Client: The target is a GIY-YIG domain-containing protein from the Patescibacteria group: MYYVYYLQMANGQIYTGSTADLKKRILDHRRGNVNTTSKYLPVRLLGYEAYDMKSDAQRREKYLKTTEGKRFFRQQYRDILNKYMRV

The starting minibinder is: ELKMTLEDLLLLIEVMDDVAAELKAEGNTPFVFFFEYEDGGVSSFRLYINGRVYVMDAEQIEEMIEALSKTDDPEEKARIMREFLEKVIAEQSR

Consultant: All structures and binding changes here come from a computer model, not from measurement.

Client: What does D17E do, in the binder's first helix?

Consultant: It is predicted to bind worse. Glutamate packs against the target's Y3 and hydrogen bonds to it, just as aspartate does, and binder E38 gains a salt bridge to target K83. The contacts don't explain the decline. The starting sequence remains the working design.

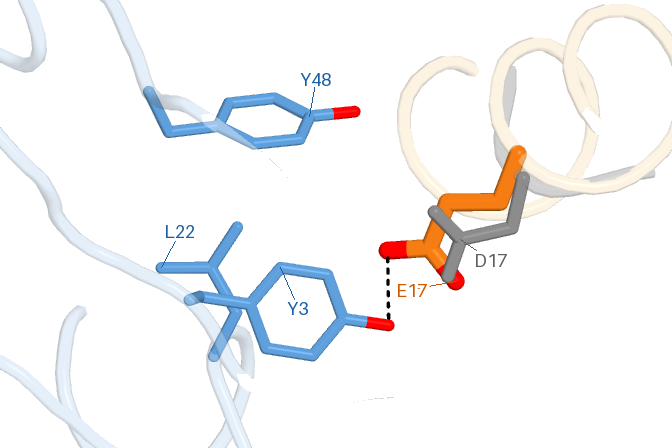
D17E beside target Y3, L22 and Y48, with the old side chain gray, the new one orange and target residues blue. Dashes in these pictures mark polar contacts in a single prediction; the text follows the consensus of the predictions, so the two can differ.

Client: And L6E, near the start of that helix?

Consultant: Predicted affinity is about the same. Leucine rests against the target's R30, and glutamate keeps that contact while adding a salt bridge. The charge pairing may only repay the cost of taking a carboxylate partly out of water. The working design keeps L6.

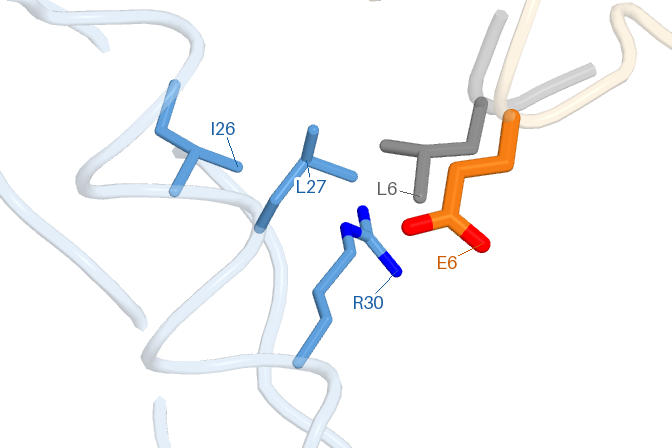
L6E with target I26, L27 and R30.

Client: How does L6Q+I13L+T29G+F34Y fare?

Consultant: It ranks lower, with no reliable binding pose. In the working design, L6 touches target R30, I13 touches target Y48, and T29, in a loop, has no steady partner. F34, on the binder's first strand, sits among target Y6, F73, Y77 and I80. A hydroxyl might fit that hydrophobic patch poorly, but no single mutation can be blamed.

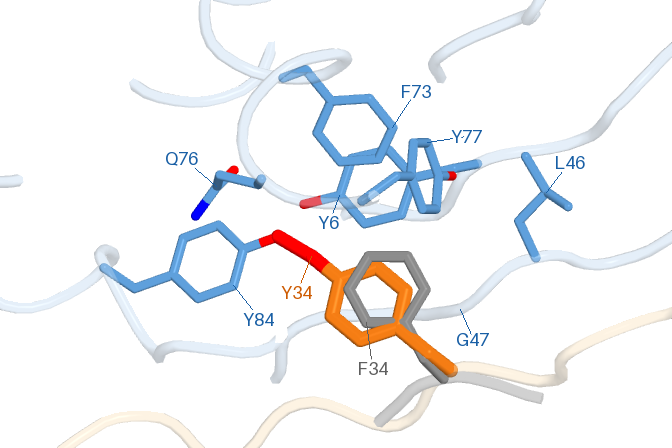
F34Y with target Y6, L46, G47, F73, Q76, Y77 and Y84.

Client: What about T29Y+F34L+Y37Q+Y48I?

Consultant: Predicted affinity falls. The new Y29 reaches target M1, Y51 and D52, but the other mutations remove aromatic rings from the binder's strands. L34 only grazes target L46 and G47. Q37 gives up tyrosine's packing on target R44 and L45 and its hydrogen bond to the L45 backbone. Binder I48 scarcely reaches target Y77, where tyrosine packs. Together these losses probably outweigh the gain in the loop.

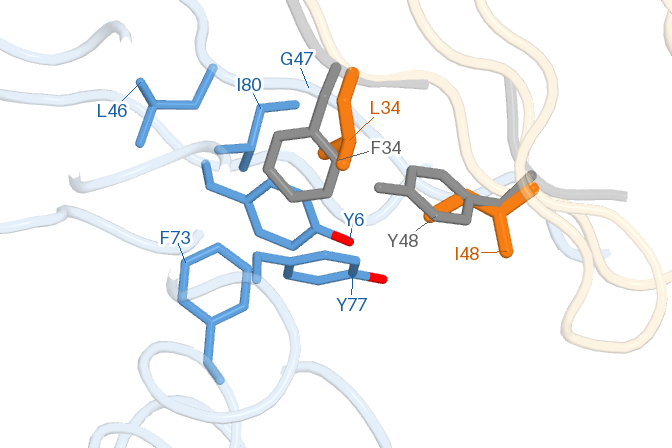
Binder F34L and Y48I with target Y6, L46, G47, F73, Y77 and I80.

Client: What happens with L10A+M16F, both in the first helix?

Consultant: The calculation disfavors it and finds no dependable pose. L10 lies against K23, I26 and L27 on a target helix, while M16 only brushes target Y48. Alanine could leave a gap, or phenylalanine could crowd its neighbors, and this mutant cannot separate the two.

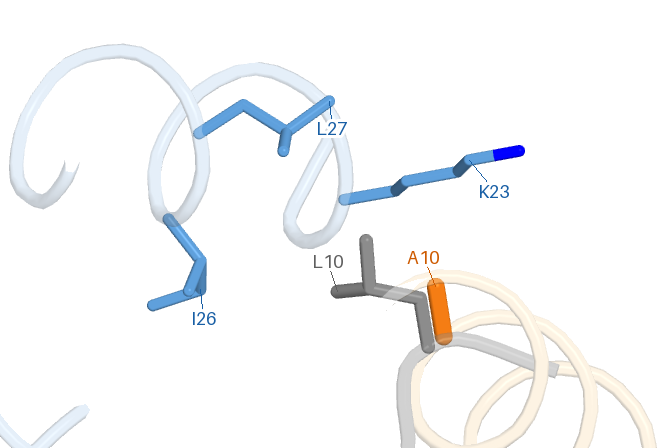
L10A with target K23, I26 and L27.

Client: And F33I+E36S, on the first strand?

Consultant: This mutant is predicted to bind better and becomes the working design. I33 keeps phenylalanine's packing and backbone hydrogen bonding with target Y48. S36 touches target Y84, replacing glutamate's contact with target I80 and salt bridge to K83, so that bridge appears dispensable. Isoleucine's branched side chain suits a strand and may help, though the credit belongs to the pair.

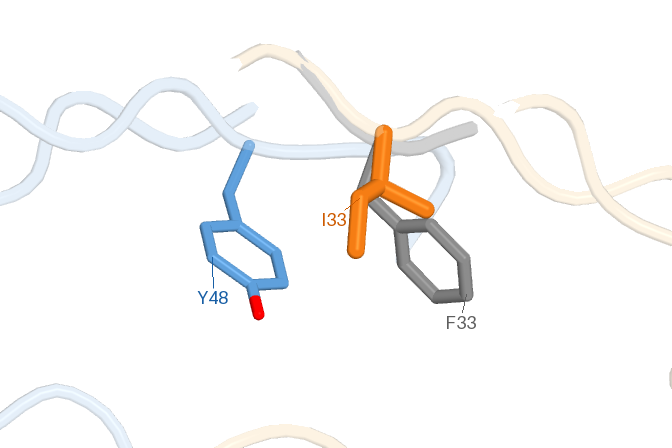
F33I with target Y48.

Client: How does E14K+K24R, in the first helix, compare?

Consultant: Predicted affinity decreases, so neither is kept. R24 preserves lysine's salt bridge to target D52, whereas K14 loses glutamate's packing and salt bridge with target K23. Binder I13 gains contact with target L45, and D17 a hydrogen bond to target Y48. Placing a positive charge near K23 may be costly, but arginine could also contribute.

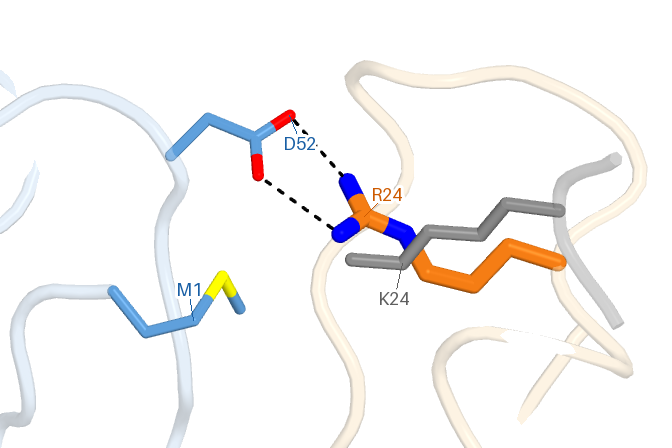
K24R with target M1 and D52.

Client: What does D17Q do?

Consultant: Predicted affinity falls sharply. Glutamine retains the packing and hydrogen bond with target Y3, while binder F31 loses touch with target M1. Both glutamate and glutamine are longer than aspartate, so length may matter in these surroundings, but the contacts hardly account for so large a drop.

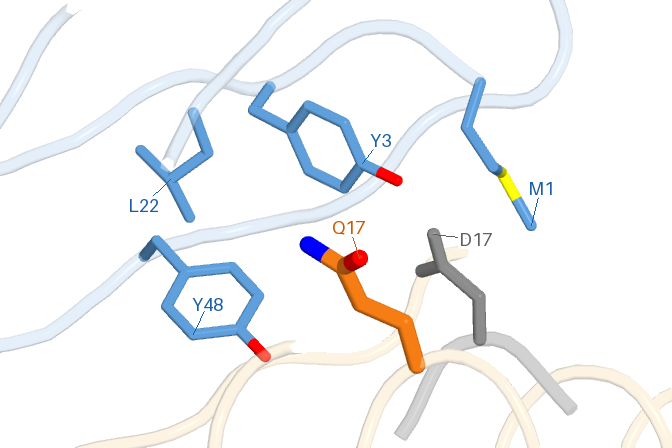
D17Q with target M1, Y3, L22 and Y48.

Client: What about L10Q+L12E+M16Y+V32Y?

Consultant: It ranks much lower, and its pose is too uncertain to read. L10 normally covers target K23, I26 and L27, L12 and M16 skim target Y48, and V32, on the first strand, meets target E49. Making two helix leucines polar while adding two bulky rings could disturb either the interface or the binder's own fold.

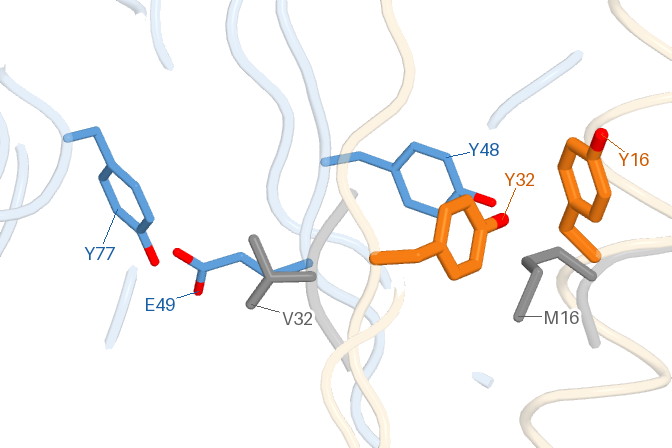
V32Y and M16Y laid onto the working design's pose, with target Y48, E49 and Y77.

Client: And F34I?

Consultant: It is predicted to bind far worse. Isoleucine touches target Y48 instead of the cluster of Y6, F73, Y77 and I80. The binder shifts, losing P30's contact with target Y51, along with F31's packing on target Y48 and backbone hydrogen bonding to A50. Being hydrophobic is apparently not enough here, and phenylalanine's reach and flat ring probably anchor the strand.

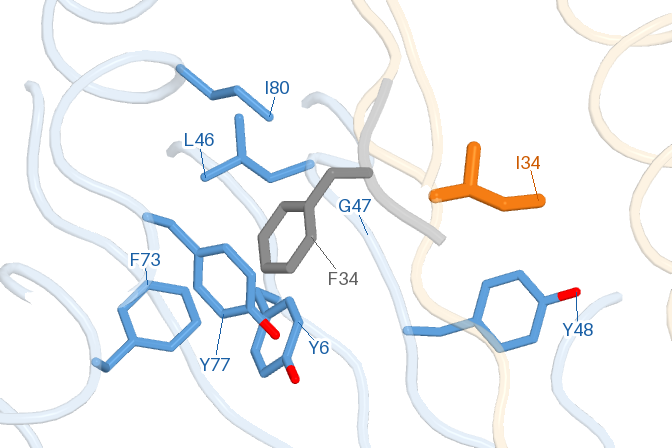
F34I with target Y6, L46, G47, Y48, F73, Y77 and I80.

Client: What comes of K24M?

Consultant: It is disfavored by the calculation. Methionine rests on target M1 but cannot form lysine's salt bridge to target D52. Elsewhere, binder D17 gains a hydrogen bond to target Y48, and I13 leaves target L22. Charge pairing with D52 seems worth more than the hydrophobic contact that replaces it.

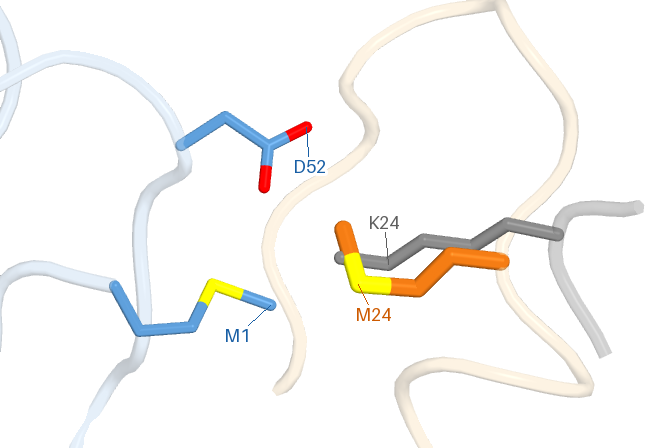
K24M with target M1 and D52.

Client: How about L6M+I13V+P30A+F31L?

Consultant: Predicted affinity decreases greatly. M6 still meets target R30, and A30 still meets target Y51. However, V13 loses target L22 and K23, keeping only Y48, and L31 loses target M1 and Y48, keeping its packing and backbone pairing with A50. Binder L9 picks up target L45. The smaller side chains at 13 and 31 plausibly leave the interface underfilled, though neither is isolated here.

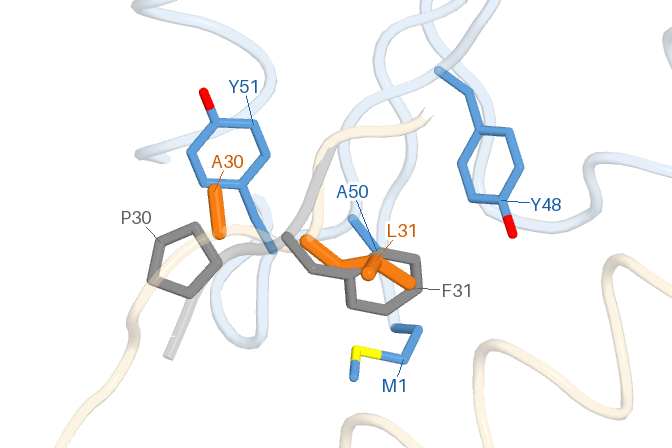
F31L and P30A with target M1, Y48, A50 and Y51.

Client: What does S36P do to the first strand's binding?

Consultant: The mutant ranks far lower. Proline contacts target L45 and L46 in place of serine's Y84, and the pose moves. Binder residues 31 to 33 find new partners, while P30 leaves target Y51 and F31 leaves target M1 and Y48. Proline restricts the backbone and has no amide hydrogen, so it probably distorts the strand that pairs with the target.

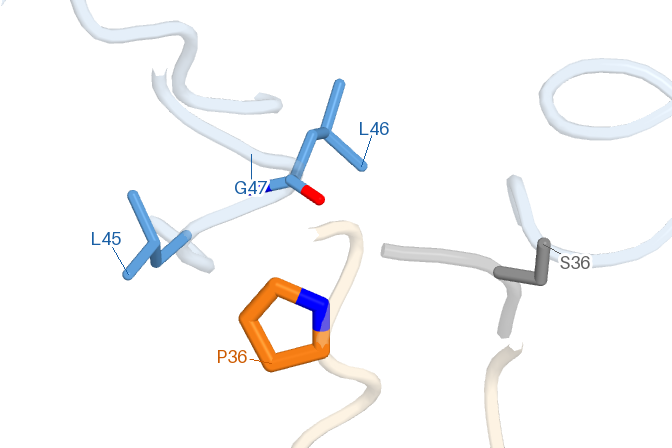
S36P with target L45, L46 and G47, the old binder laid onto the new pose.

Client: And E14H+N28F?

Consultant: It is predicted to bind much worse, with no trustworthy pose. The mutations replace the glutamate paired with target K23 and a loop asparagine lying against target D52. A hydrophobic ring may be a poor neighbor for that carboxylate, but the cause remains uncertain.

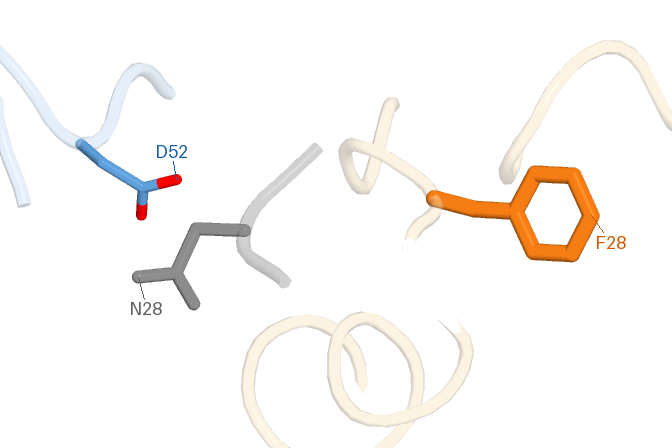
N28F laid onto the working design's pose, with target D52.

Client: What about E14W by itself?

Consultant: It ranks about level, and the working design keeps E14. Tryptophan has no lasting target contact, so the salt bridge and packing with target K23 disappear at little predicted cost. This suggests that losing the bridge is not enough to explain either E14K+K24R or E14H+N28F.

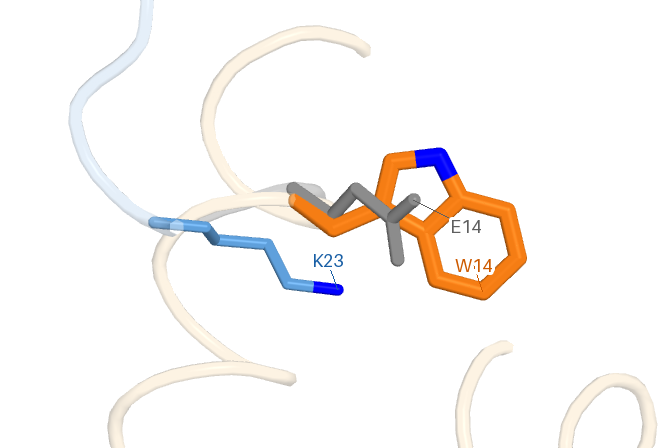
E14W with target K23.

Client: How does L6Q+L12F+D17Q+V53T fare?

Consultant: Predicted affinity rises, and all four enter the working design. Q6 adds a hydrogen bond to the packing on target R30. Q17 still lies against target Y3 but loses the hydrogen bond. F12, like leucine, only grazes target Y48, and position 53, on the third strand, has no steady contact before or after.

Binder L9 and I13 gain target L45, and L10 gains target R30. Meanwhile I13 loses target Y48, F31 loses target M1, and Y37 loses target Y84. The helix may be seated better, but no one mutation can take the credit. Since D17Q alone is strongly disfavored, its effect either depends on the other mutations or is outweighed by them.

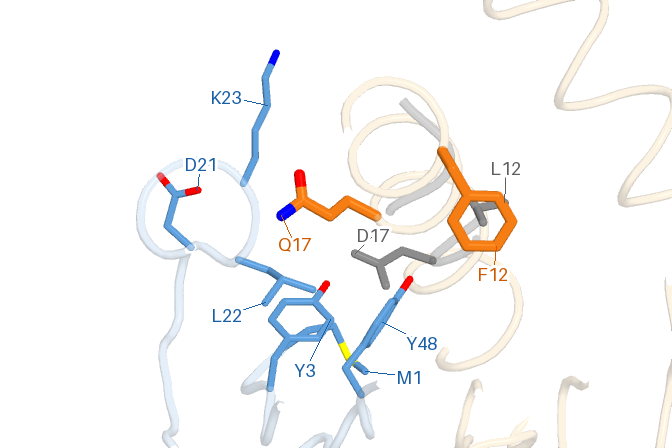
D17Q and L12F with target M1, Y3, D21, L22, K23 and Y48.

Client: What does F31L do alone?

Consultant: The calculation strongly disfavors it. Leucine keeps the packing and backbone pairing with target A50 but loses target Y48. Binder A20 and K24 also leave target M1, and I13 leaves target K23. New contacts from Q17 to target Y3 and from R46 to target I80 don't compensate. The phenyl ring may help position the binder's helix as well as touch the target.

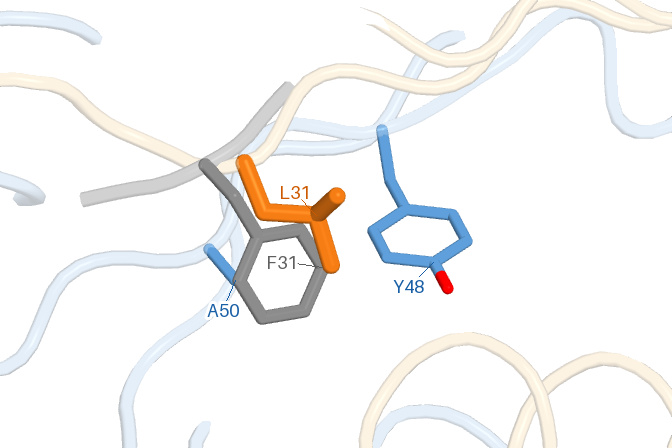
F31L with target Y48 and A50.

Client: And R46I, on the binder's second strand?

Consultant: Predicted affinity increases, so it joins the working design. Arginine only brushes target I80 and Y84, whereas isoleucine packs against both and M85. This hydrophobic helix face probably suits a compact nonpolar side chain better than a charged one.

Binder Q17 also gains hydrogen bonds to the backbone of target L22 and K23, and V32 contacts target Y77. F34 loses target Y6 and F31 loses target Y48, so that particular contact is unlikely to be the whole value of F31.

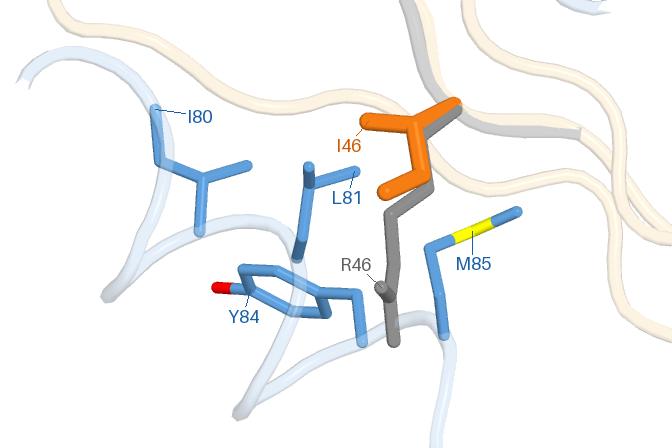
R46I with target I80, L81, Y84 and M85, the old binder laid onto the new pose.

Client: Which design is best overall?

Consultant: The one carrying L6Q+L12F+D17Q+F33I+E36S+R46I+V53T. It is predicted to bind far better than the start, with a confidently modelled interface. Its sequence is: ELKMTQEDLLLFIEVMQDVAAELKAEGNTPFVIFFSYEDGGVSSFILYINGRTYVMDAEQIEEMIEALSKTDDPEEKARIMREFLEKVIAEQSR

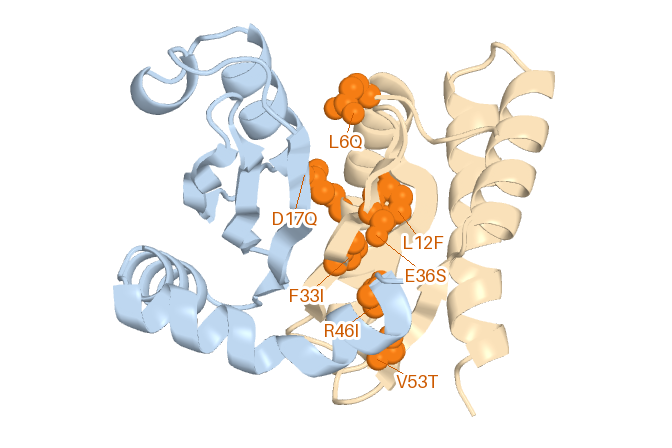
The final complex, with the target pale blue, the binder pale orange and side chains that differ from the start as orange spheres.

Client: What does this target want from a binder?

Consultant: The predictions favor a strand that pairs with the target's own, with binder F31, I33 and F35 bonding through their backbones to target A50, Y48 and L46. Phenylalanine is preferred at 31 and 34, the latter facing target F73, Y77 and L81, while isoleucine serves at 33. The binder's Y37, against target R44 and L45, and its Y48, against target Y77 and I80, look worth keeping, though they are only changed together with other residues. At binder position 46, the calculation favors a hydrophobic side chain against target I80, Y84 and M85.

On the binder's helix, the favored designs keep L10 and I13 against the target surface around L22, K23, L27 and L45, and a positive K24 near target D52. Position 6 accepts polar partners for target R30, and the salt bridge from 14 appears optional. Glutamine at 17 is favored only as part of a combination.

The predictions argue against proline at 36, smaller aliphatic side chains at 31 or 34, giving up the charge at 24, and lengthening residue 17 on its own.